# Side-chain replacements in an antibody Fv against a Bifidobacterium PH domain-containing protein

The target is a PH domain-containing protein from Bifidobacterium, possibly a single domain of it. The site combines a helix bearing acidic and amide side chains with a neighbouring strand and loops.

Target sequence: MAKRPQPAPDAIYTCDRFRNHAFGEVRLYRNRLETDITTTYLHRYKKTDVYQVSDLQGVTIKKRNVTWKRSALRSFTLPFKKAEDAQEFYNAVNSL

Starting Fv: VH: QVQLQESGPGLVKPSQTLSLTCSFSGFSLSNLMMGVGWIRQPSGKGLEWLAYILGFDFIRYNPSLKSRLTISKDTSKNQVSLKITSVTAADTAVYFCARVFIMSFAYWGQGTLVTVSS VL: DIQMTQSTSSLSASVGDRVTITCRASQRISNRVAWYQQKPGKAVKLLIYYASNLQSGVPSRFSGSGSGTDYTLTISSLQQEDFATYFCQQGNGLPYTFGQGTKLEIK

The two are predicted to dock like this:
């Protein structure tokens, strides 16, 4: 299939509009968030990170950036291209 | 248990400012994830999104109404207001407020008719 | 602006019929489609959000499907209370926009 696969039918939010080309599609489900990332270390490769909803506590938003903690010392930031996309993601995550 | 109700003037003369208030219960704007939007429906026509306010006063307006719209909130009264300046007959419509949910509107008020007439 | 087109403005059907209402977007909208029911004198009701998610309290005879630019609302077995006007809405970009509506009438 030449086009990106459709998200699973129960996704409640998706976005692929980010300022950083390393970020692909994010897909929010009622129980989890999937984030597609292109990691460029020596060789480019792609992976999908999965966060359980319990891992999304304390999500913050600043303009077009949405951030949460991965661990006590590390944070993850989604650099949305549009402020309304960031805000709508933030609202969707916090509606869970 | 979520309820929204619009109130407005009913009749407004051309060139005046139309003021609408959305009163709601069952949720609070002090919750960062709550949002309220305004939608209108002219007689015999479709629905037109006007504006929303989300989170920490994140506001967006329909650009087709340019700068005639102002949305504001009063958290202590659980109210959101919309003003439309310089009204014409084209602004005659039923006006709805609704709770924003997943790029959609989950709970709507009953609507309030506003007629712009001399 | 993204335009949403409901090609059928009025549709006649009988209780028990399977009804499909379609909506086409002027560009791909990534399943960011909601469906609403409107009856005179009543608050508008959200039926489906994000193309296929059934809103809480909505009967299971309602379903949504589609992808890309083409989306459908299906009522599997029409009931007396389902005669109303149905609107689609895209949430892919601002301004949010609605289809012009499909009025479902008793045959």
């Amino acid at each position: 299939m030449a086009k990106r696969p459709q998200p699973a039918p129960d996704a409640i939010y998706t976005c692929d509009r980010f300022r950083n080309h390393a970020f692909g599609e994010v897909r929010l489900y009622r129980n989890r968030l999937e984030t597609d990332i292109t990691t460029t270390y020596l060789h480019r490769y792609k992976k999908t990170d999965v966060y359980q909803v319990s891992d999304l506590q304390g999500v913050t938003i600043k303009k077009r950036n949405v951030t949460w903690k991965r661990s006590a010392l590390r944070s993850f930031t989604l650099p949305f291209k549009k402020a309304e996309d960031a805000q709508e993601f933030y609202n969707a995550v916090n509606s869970l | 248990q979520v309820q929204l109700q619009e109130s407005g003037p009913g009749l407004v003369k051309p060139s005046q400012t139309l003021s609408l208030t959305c009163s709601f219960s069952g949720f609070s704007l002090s919750n960062l994830m709550m949002g309220v939007g305004w939608i209108r429906q002219p007689s015999g026509k479709g629905l037109e999104w006007l504006a929303y306010i989300l989170g920490f006063d994140f506001i967006r307006y329909n650009p087709s109404l340019k700068s005639r719209l102002t949305i504001s909130k009063d958290t202590s009264k659980n109210q959101v207001s919309l003003k439309i300046t310089s009204v014409t007959a084209a602004d005659t419509a039923v006006y709805f407020c609704a709770r924003v949910f997943i790029m959609s509107f989950a709970y709507w008020g009953q609507g309030t008719l506003v007629t712009v007439s001399s | 602006d993204i335009q949403m087109t409901q090609s059928t403005s009025s549709l006649s059907a009988s209780v028990g019929d399977r009804v499909t209402i379609t909506c086409r977007a002027s560009q791909r909208i990534s399943n960011r489609v909601a469906w609403y029911q409107q009856k005179p004198g009543k608050a508008v009701k959200l039926l489906i959000y994000y193309a296929s998610n059934l809103q809480s309290g909505v009967p299971s005879r309602f379903s949504g499907s589609g992808s890309g630019t083409d989306y459908t609302l299906t009522i599997s077995s029409l009931q007396q209370e389902d005669f109303a006007t149905y609107f689609c809405q895209q949430g892919n970009g601002l301004p949010y926009t609605f289809g012009q509506g499909t009025k479902l009438e008793i045959k």

All structures and outcomes here are computed, and none has been measured. Binder residues carry VH or VL and are numbered sequentially along each chain; unprefixed residues belong to the target. Each variant is compared with the parent, the best design so far.

## VH Met33→Ala and VH Phe56→Asn

Predicted affinity rises with these CDR-H1 and CDR-H2 replacements, and both carry forward. VH Met33 rests against Asn94, whereas alanine also meets Tyr90 and hydrogen-bonds to Asn91 through its backbone. VH Asn56 bonds to Gln87, where phenylalanine has no lasting contact.

CDR-H3 gains contacts with Asn91 and Ser95, although hydrogen bonds from VH Tyr52 to Glu88 and VL Asn92 to Arg17 disappear. Smaller side chains may let the helix settle closer, but neither replacement can be credited alone.

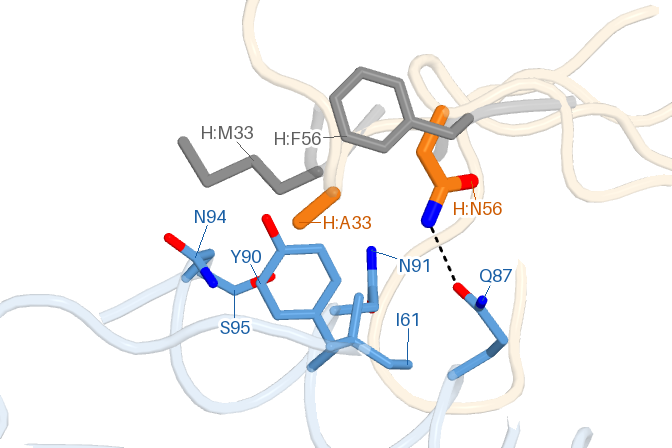
VH Met33→Ala and VH Phe56→Asn, with old side chains gray, new ones orange, and target residues including Gln87, Tyr90 and Asn94 blue. Dashes in these pictures mark polar contacts in a single prediction; some don't hold up in repeat predictions, and the text doesn't count them.

## VH Leu32→Glu and VL Leu94→Ile

The modelled interface deteriorates with this CDR-H1 and CDR-L3 pair. VH Glu32 lies against Tyr90, which leucine only grazes, while VL position 94 stays marginal to Glu84. Placing a carboxylate against an aromatic ring may cost more in lost hydration than the contact returns.

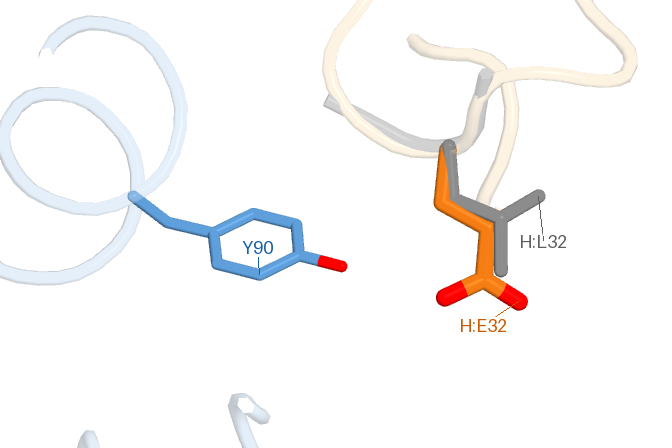
VH Leu32→Glu beside Tyr90.

## VH Phe101→Tyr and VL Asn53→Ser

Together these replacements make predicted affinity fall sharply. In CDR-H3, VH Phe101 sits against Ser95, but tyrosine only skims it, Arg30 and Asn91. In CDR-L2, VL Asn53 contacts Asp10 and hydrogen-bonds to the Ala11 backbone. Serine loses both interactions, probably because it is too short.

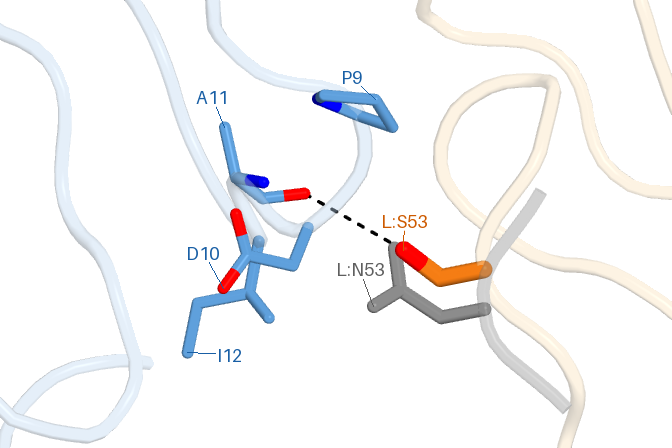
VL Asn53→Ser near Asp10 and Ala11.

## VH Phe58→Tyr and VL Asn53→Ser

This combination is predicted to destabilize the complex greatly. In the parent, VH Phe58 of CDR-H2 covers Ala83, Glu84 and Gln87. The variant cannot be placed reliably, so its contacts offer no explanation. VL Ser53 is a suspect because it recurs in another large loss, but it is never tested alone.

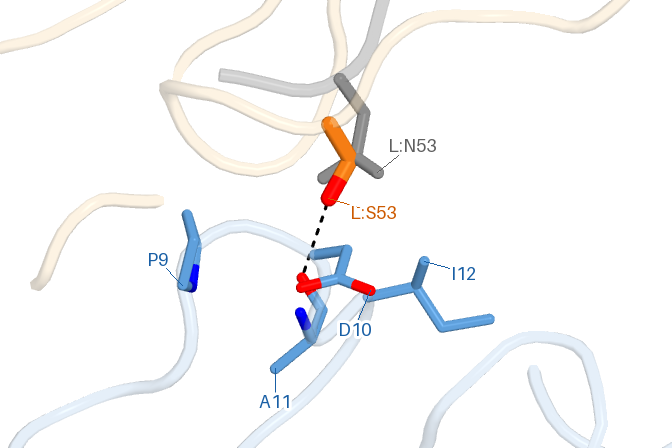
VL Asn53→Ser with the target segment from Pro9 to Ile12.

## VL Ser30→Val and VL Tyr50→Met

Predicted affinity stays about level with this CDR-L1 and CDR-L2 pair, so the parent remains. VL Tyr50 lies along Ala11 to Thr14 and hydrogen-bonds to the backbone and side chain of Thr14. Methionine keeps only the packing against Ile12 and Tyr13, and VL position 30 remains peripheral.

Elsewhere, VL Asn92 regains its bond to Arg17 while VH Phe101 leaves Ser95. Nonpolar coverage of the strand may matter more than the tyrosine's hydrogen bonds.

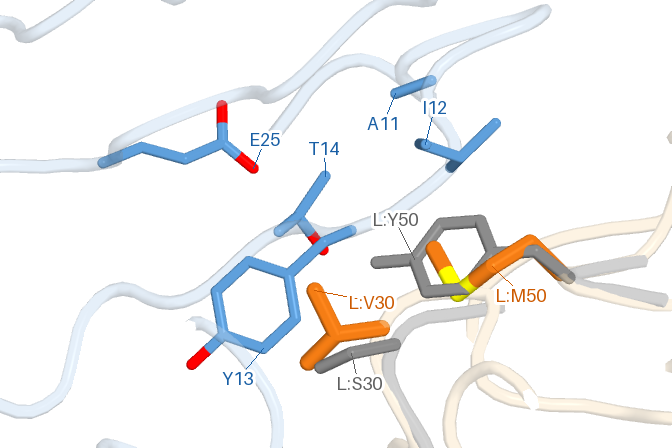
VL Tyr50→Met and VL Ser30→Val with Ile12, Tyr13, Thr14 and Glu25.

## VL Tyr50→Gln and VL Asn92→Asp

With these replacements, predicted affinity falls. VL Gln50 retains Ile12 and a bond to Thr14 but, unlike methionine, gives up Tyr13. In CDR-L3, VL Asp92 turns a faint contact with Arg17 into a salt bridge and a backbone hydrogen bond. That gain seems insufficient against thinner strand packing and the loss of a salt bridge between VL Arg32 and Glu88.

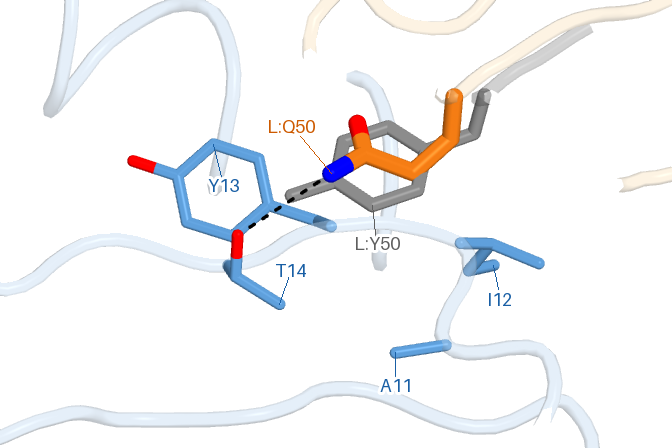
VL Tyr50→Gln against Ala11 through Thr14.

## VH Leu32→Gly and VH Ala33→Gly

The modelled interface improves with adjacent glycines in CDR-H1, and this variant becomes the parent. VH position 32 only brushes Tyr90 either way. VH Gly33 gives up packing against Tyr90 and Asn94 but keeps the backbone bond to Asn91. Neighbouring VH Asn31 now nestles against Asn94 and hydrogen-bonds to it, perhaps because the more flexible loop can reposition.

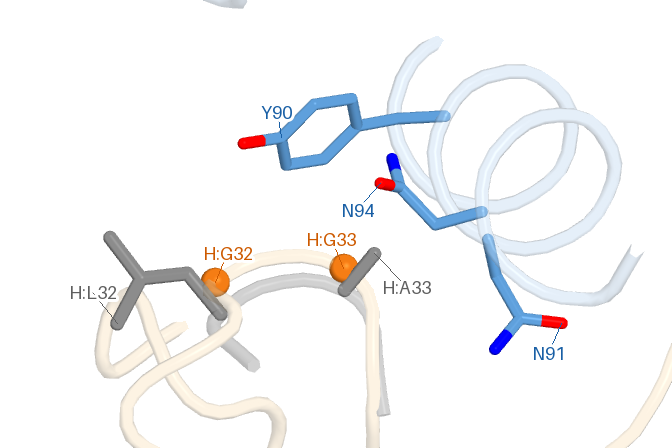
VH Leu32→Gly and VH Ala33→Gly near Tyr90, Asn91 and Asn94.

## VH Asn31→Thr and VH Phe58→Leu

A steep fall in predicted affinity follows these replacements. VH Thr31 loses the hydrogen bond to Asn94, and VH Leu58 reaches Gln87 but no longer Ala83 or Glu84. VH Leu54 and VH Asn56 also let go of Gln87, and the salt bridge from VH Arg60 to Glu84 breaks. The phenyl ring may therefore help seat all of CDR-H2, although the threonine could share the blame.

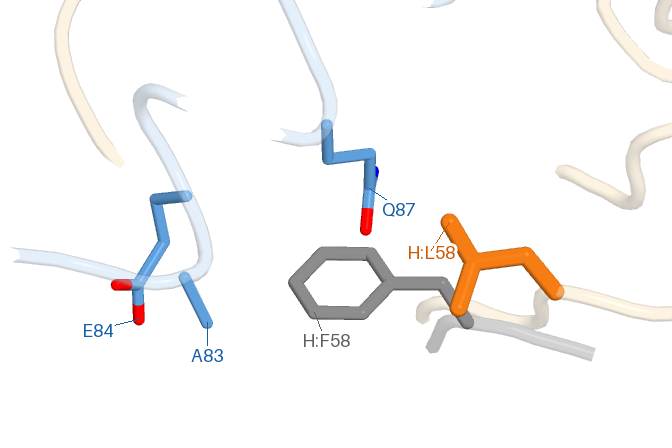
VH Phe58→Leu beside Ala83, Glu84 and Gln87.

## VH Met34→Tyr and VH Asn56→Asp

This pair is predicted to destabilize the complex severely. In the parent, VH Met34 of CDR-H1 lies at the fringe of Asn91 and Asn94, and VH Asn56 bonds to Gln87. No trustworthy arrangement emerges for the variant, so crowding by tyrosine and repulsion between aspartate and the acidic helix are only guesses.

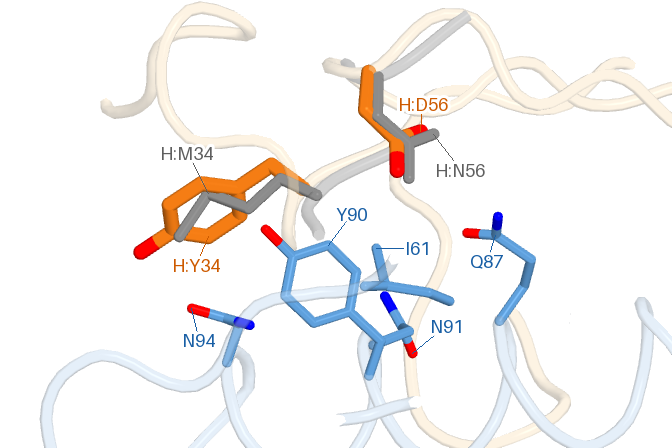
VH Met34→Tyr and VH Asn56→Asp laid onto the parent's pose, near Gln87, Asn91 and Asn94.

## VH Gly33→Ala and VH Leu54→Tyr

These replacements are predicted to stabilize the complex, and both are kept. The methyl group of VH Ala33 restores packing against Tyr90 and Asn94. In CDR-H2, VH Tyr54 spans Gln87 and Asn91, where leucine reaches only Gln87.

The VH Gly32 backbone gains a bond to Gln87 and VL Leu94 meets Glu84, while VH Asn31 and VH Ile102 lose some packing. Broader coverage of the helix plausibly explains the net gain.

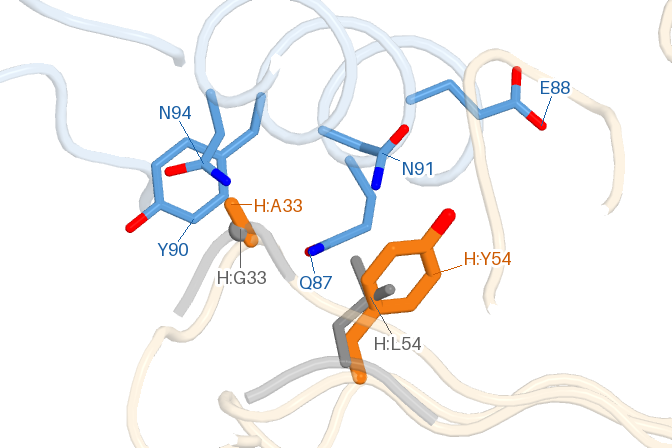
VH Gly33→Ala and VH Leu54→Tyr with Gln87, Tyr90, Asn91 and Asn94.

## VH Gly32→Asp and VL Gly93→Asp

Introducing these aspartates leaves predicted affinity essentially unchanged, and neither is retained. VH Asp32 keeps the backbone bond to Gln87 and adds contact with Tyr90. In CDR-L3, VL Asp93 forms salt bridges with Arg17 and Lys82, where glycine has no steady partner. The cost of dehydrating charges or losing glycine's flexibility may cancel these gains.

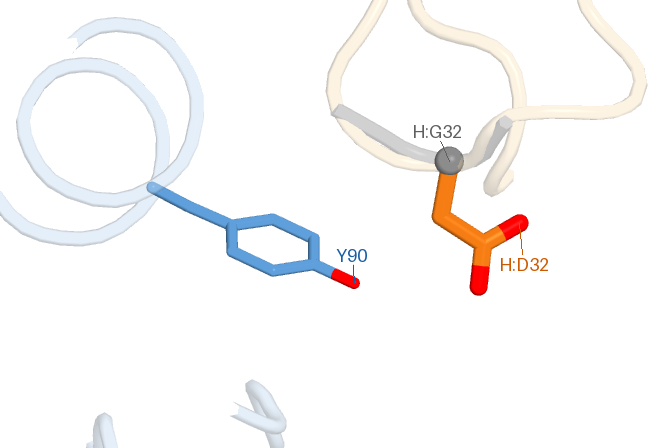
VH Gly32→Asp next to Tyr90.

## VH Met103→Thr and VL Asn92→Asp

The modelled interface is neither better nor worse with this pair, so the parent stands. In CDR-H3, VH Thr103 keeps methionine's contact with Glu88 but loses Tyr13, which VH Ile102 and VL Arg32 now touch instead. VL Asp92 again forms a salt bridge with Arg17. These gains may compensate for the shorter side chain.

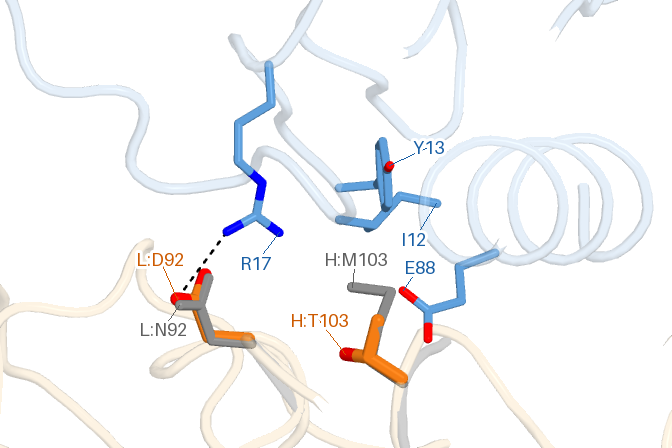
VH Met103→Thr and VL Asn92→Asp with Tyr13, Arg17 and Glu88.

## VL Ser30→Phe and VL Tyr50→Ile

Predicted affinity falls when these replacements are combined. VL Phe30 reaches Arg4, but VL Ile50 holds only Ile12, abandoning Tyr13 and Thr14. VL Arg32 also loses its salt bridge to Glu88. The pattern resembles the glutamine variant and suggests that hydrophobicity at VL position 50 is insufficient without the reach to cover Tyr13.

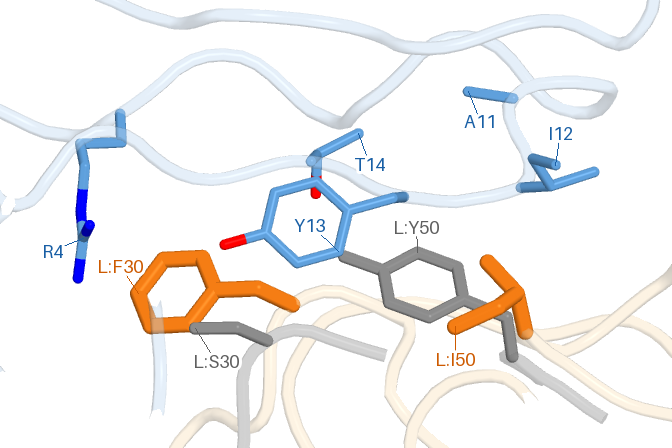
VL Tyr50→Ile and VL Ser30→Phe with Arg4, Ile12, Tyr13 and Thr14.

## VH Tyr52→Met and VH Ile102→Leu

These CDR-H2 and CDR-H3 replacements are predicted to destabilize the complex. VH Met52 loses tyrosine's light contact with Glu84 and Glu88. VH Leu102 keeps Ala92 and the backbone bond to Asn91 but misses Ile12, and VH Tyr54 slips off Asn91. Isoleucine's branching may be better suited to touching helix and strand at once.

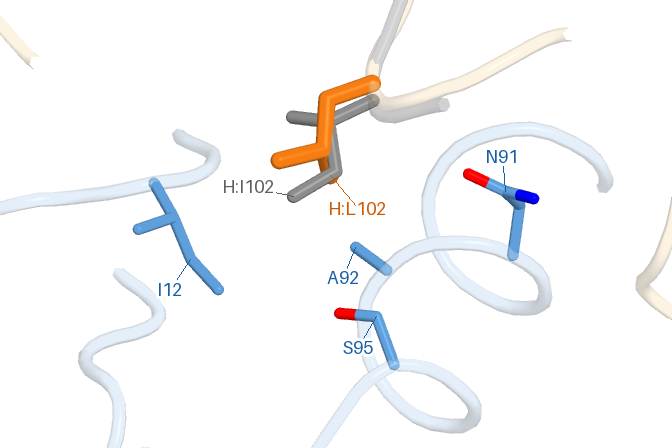
VH Ile102→Leu among Ile12, Asn91, Ala92 and Ser95.

## VH Gly32→Tyr and VL Arg32→Ile

With this pair, the modelled interface deteriorates. VH Tyr32 preserves the backbone bond to Gln87 and adds packing against Tyr90. In CDR-L1, VL Arg32 bonds to the Thr14 backbone and pairs with Asp85 and Glu88, whereas isoleucine makes no stable contact. Losing that network probably outweighs any relief from removing a positive charge near Arg17.

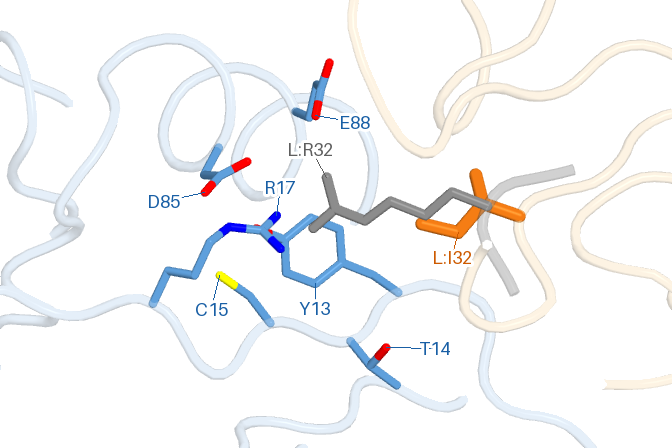
VL Arg32→Ile with Thr14, Arg17, Asp85 and Glu88.

## The resulting design and what the target wants

The best design overall carries VH Leu32→Gly, VH Met33→Ala, VH Leu54→Tyr and VH Phe56→Asn, and its predicted affinity is far above that of the starting Fv.

Final Fv: VH: QVQLQESGPGLVKPSQTLSLTCSFSGFSLSNGAMGVGWIRQPSGKGLEWLAYIYGNDFIRYNPSLKSRLTISKDTSKNQVSLKITSVTAADTAVYFCARVFIMSFAYWGQGTLVTVSS VL: DIQMTQSTSSLSASVGDRVTITCRASQRISNRVAWYQQKPGKAVKLLIYYASNLQSGVPSRFSGSGSGTDYTLTISSLQQEDFATYFCQQGNGLPYTFGQGTKLEIK

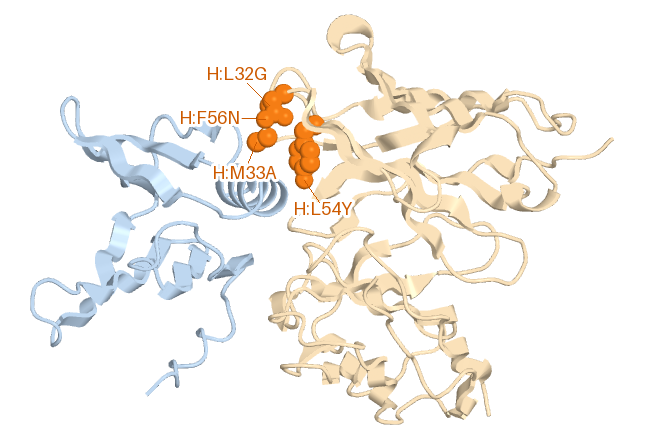
The whole final complex, with the target pale blue, the binder pale orange and side chains that differ from the start as orange spheres.

Along the helix, the predictions favor small residues at VH positions 32 and 33, whose backbones bond to Gln87 and Asn91. They also favor neutral amides at VH 31 and 56, aromatic rings at VH 54 and 58, and VH Ile102 bridging to the strand. VH Arg60 and VL Arg32 complement the helix's acidic residues.

Along the strand and its preceding loop, they favor tyrosine or methionine at VL 50 to cover Ile12 and Tyr13, and VL Asn53 to reach the Ala11 backbone.

The predictions argue against shortening VL Asn53, altering VH Phe58, removing VL Arg32, or combining VH Tyr34 with VH Asp56. Extra salt bridges to Arg17 bring no net predicted gain in the combinations tried. Because every variant pairs its replacements, these preferences for single positions remain inferences.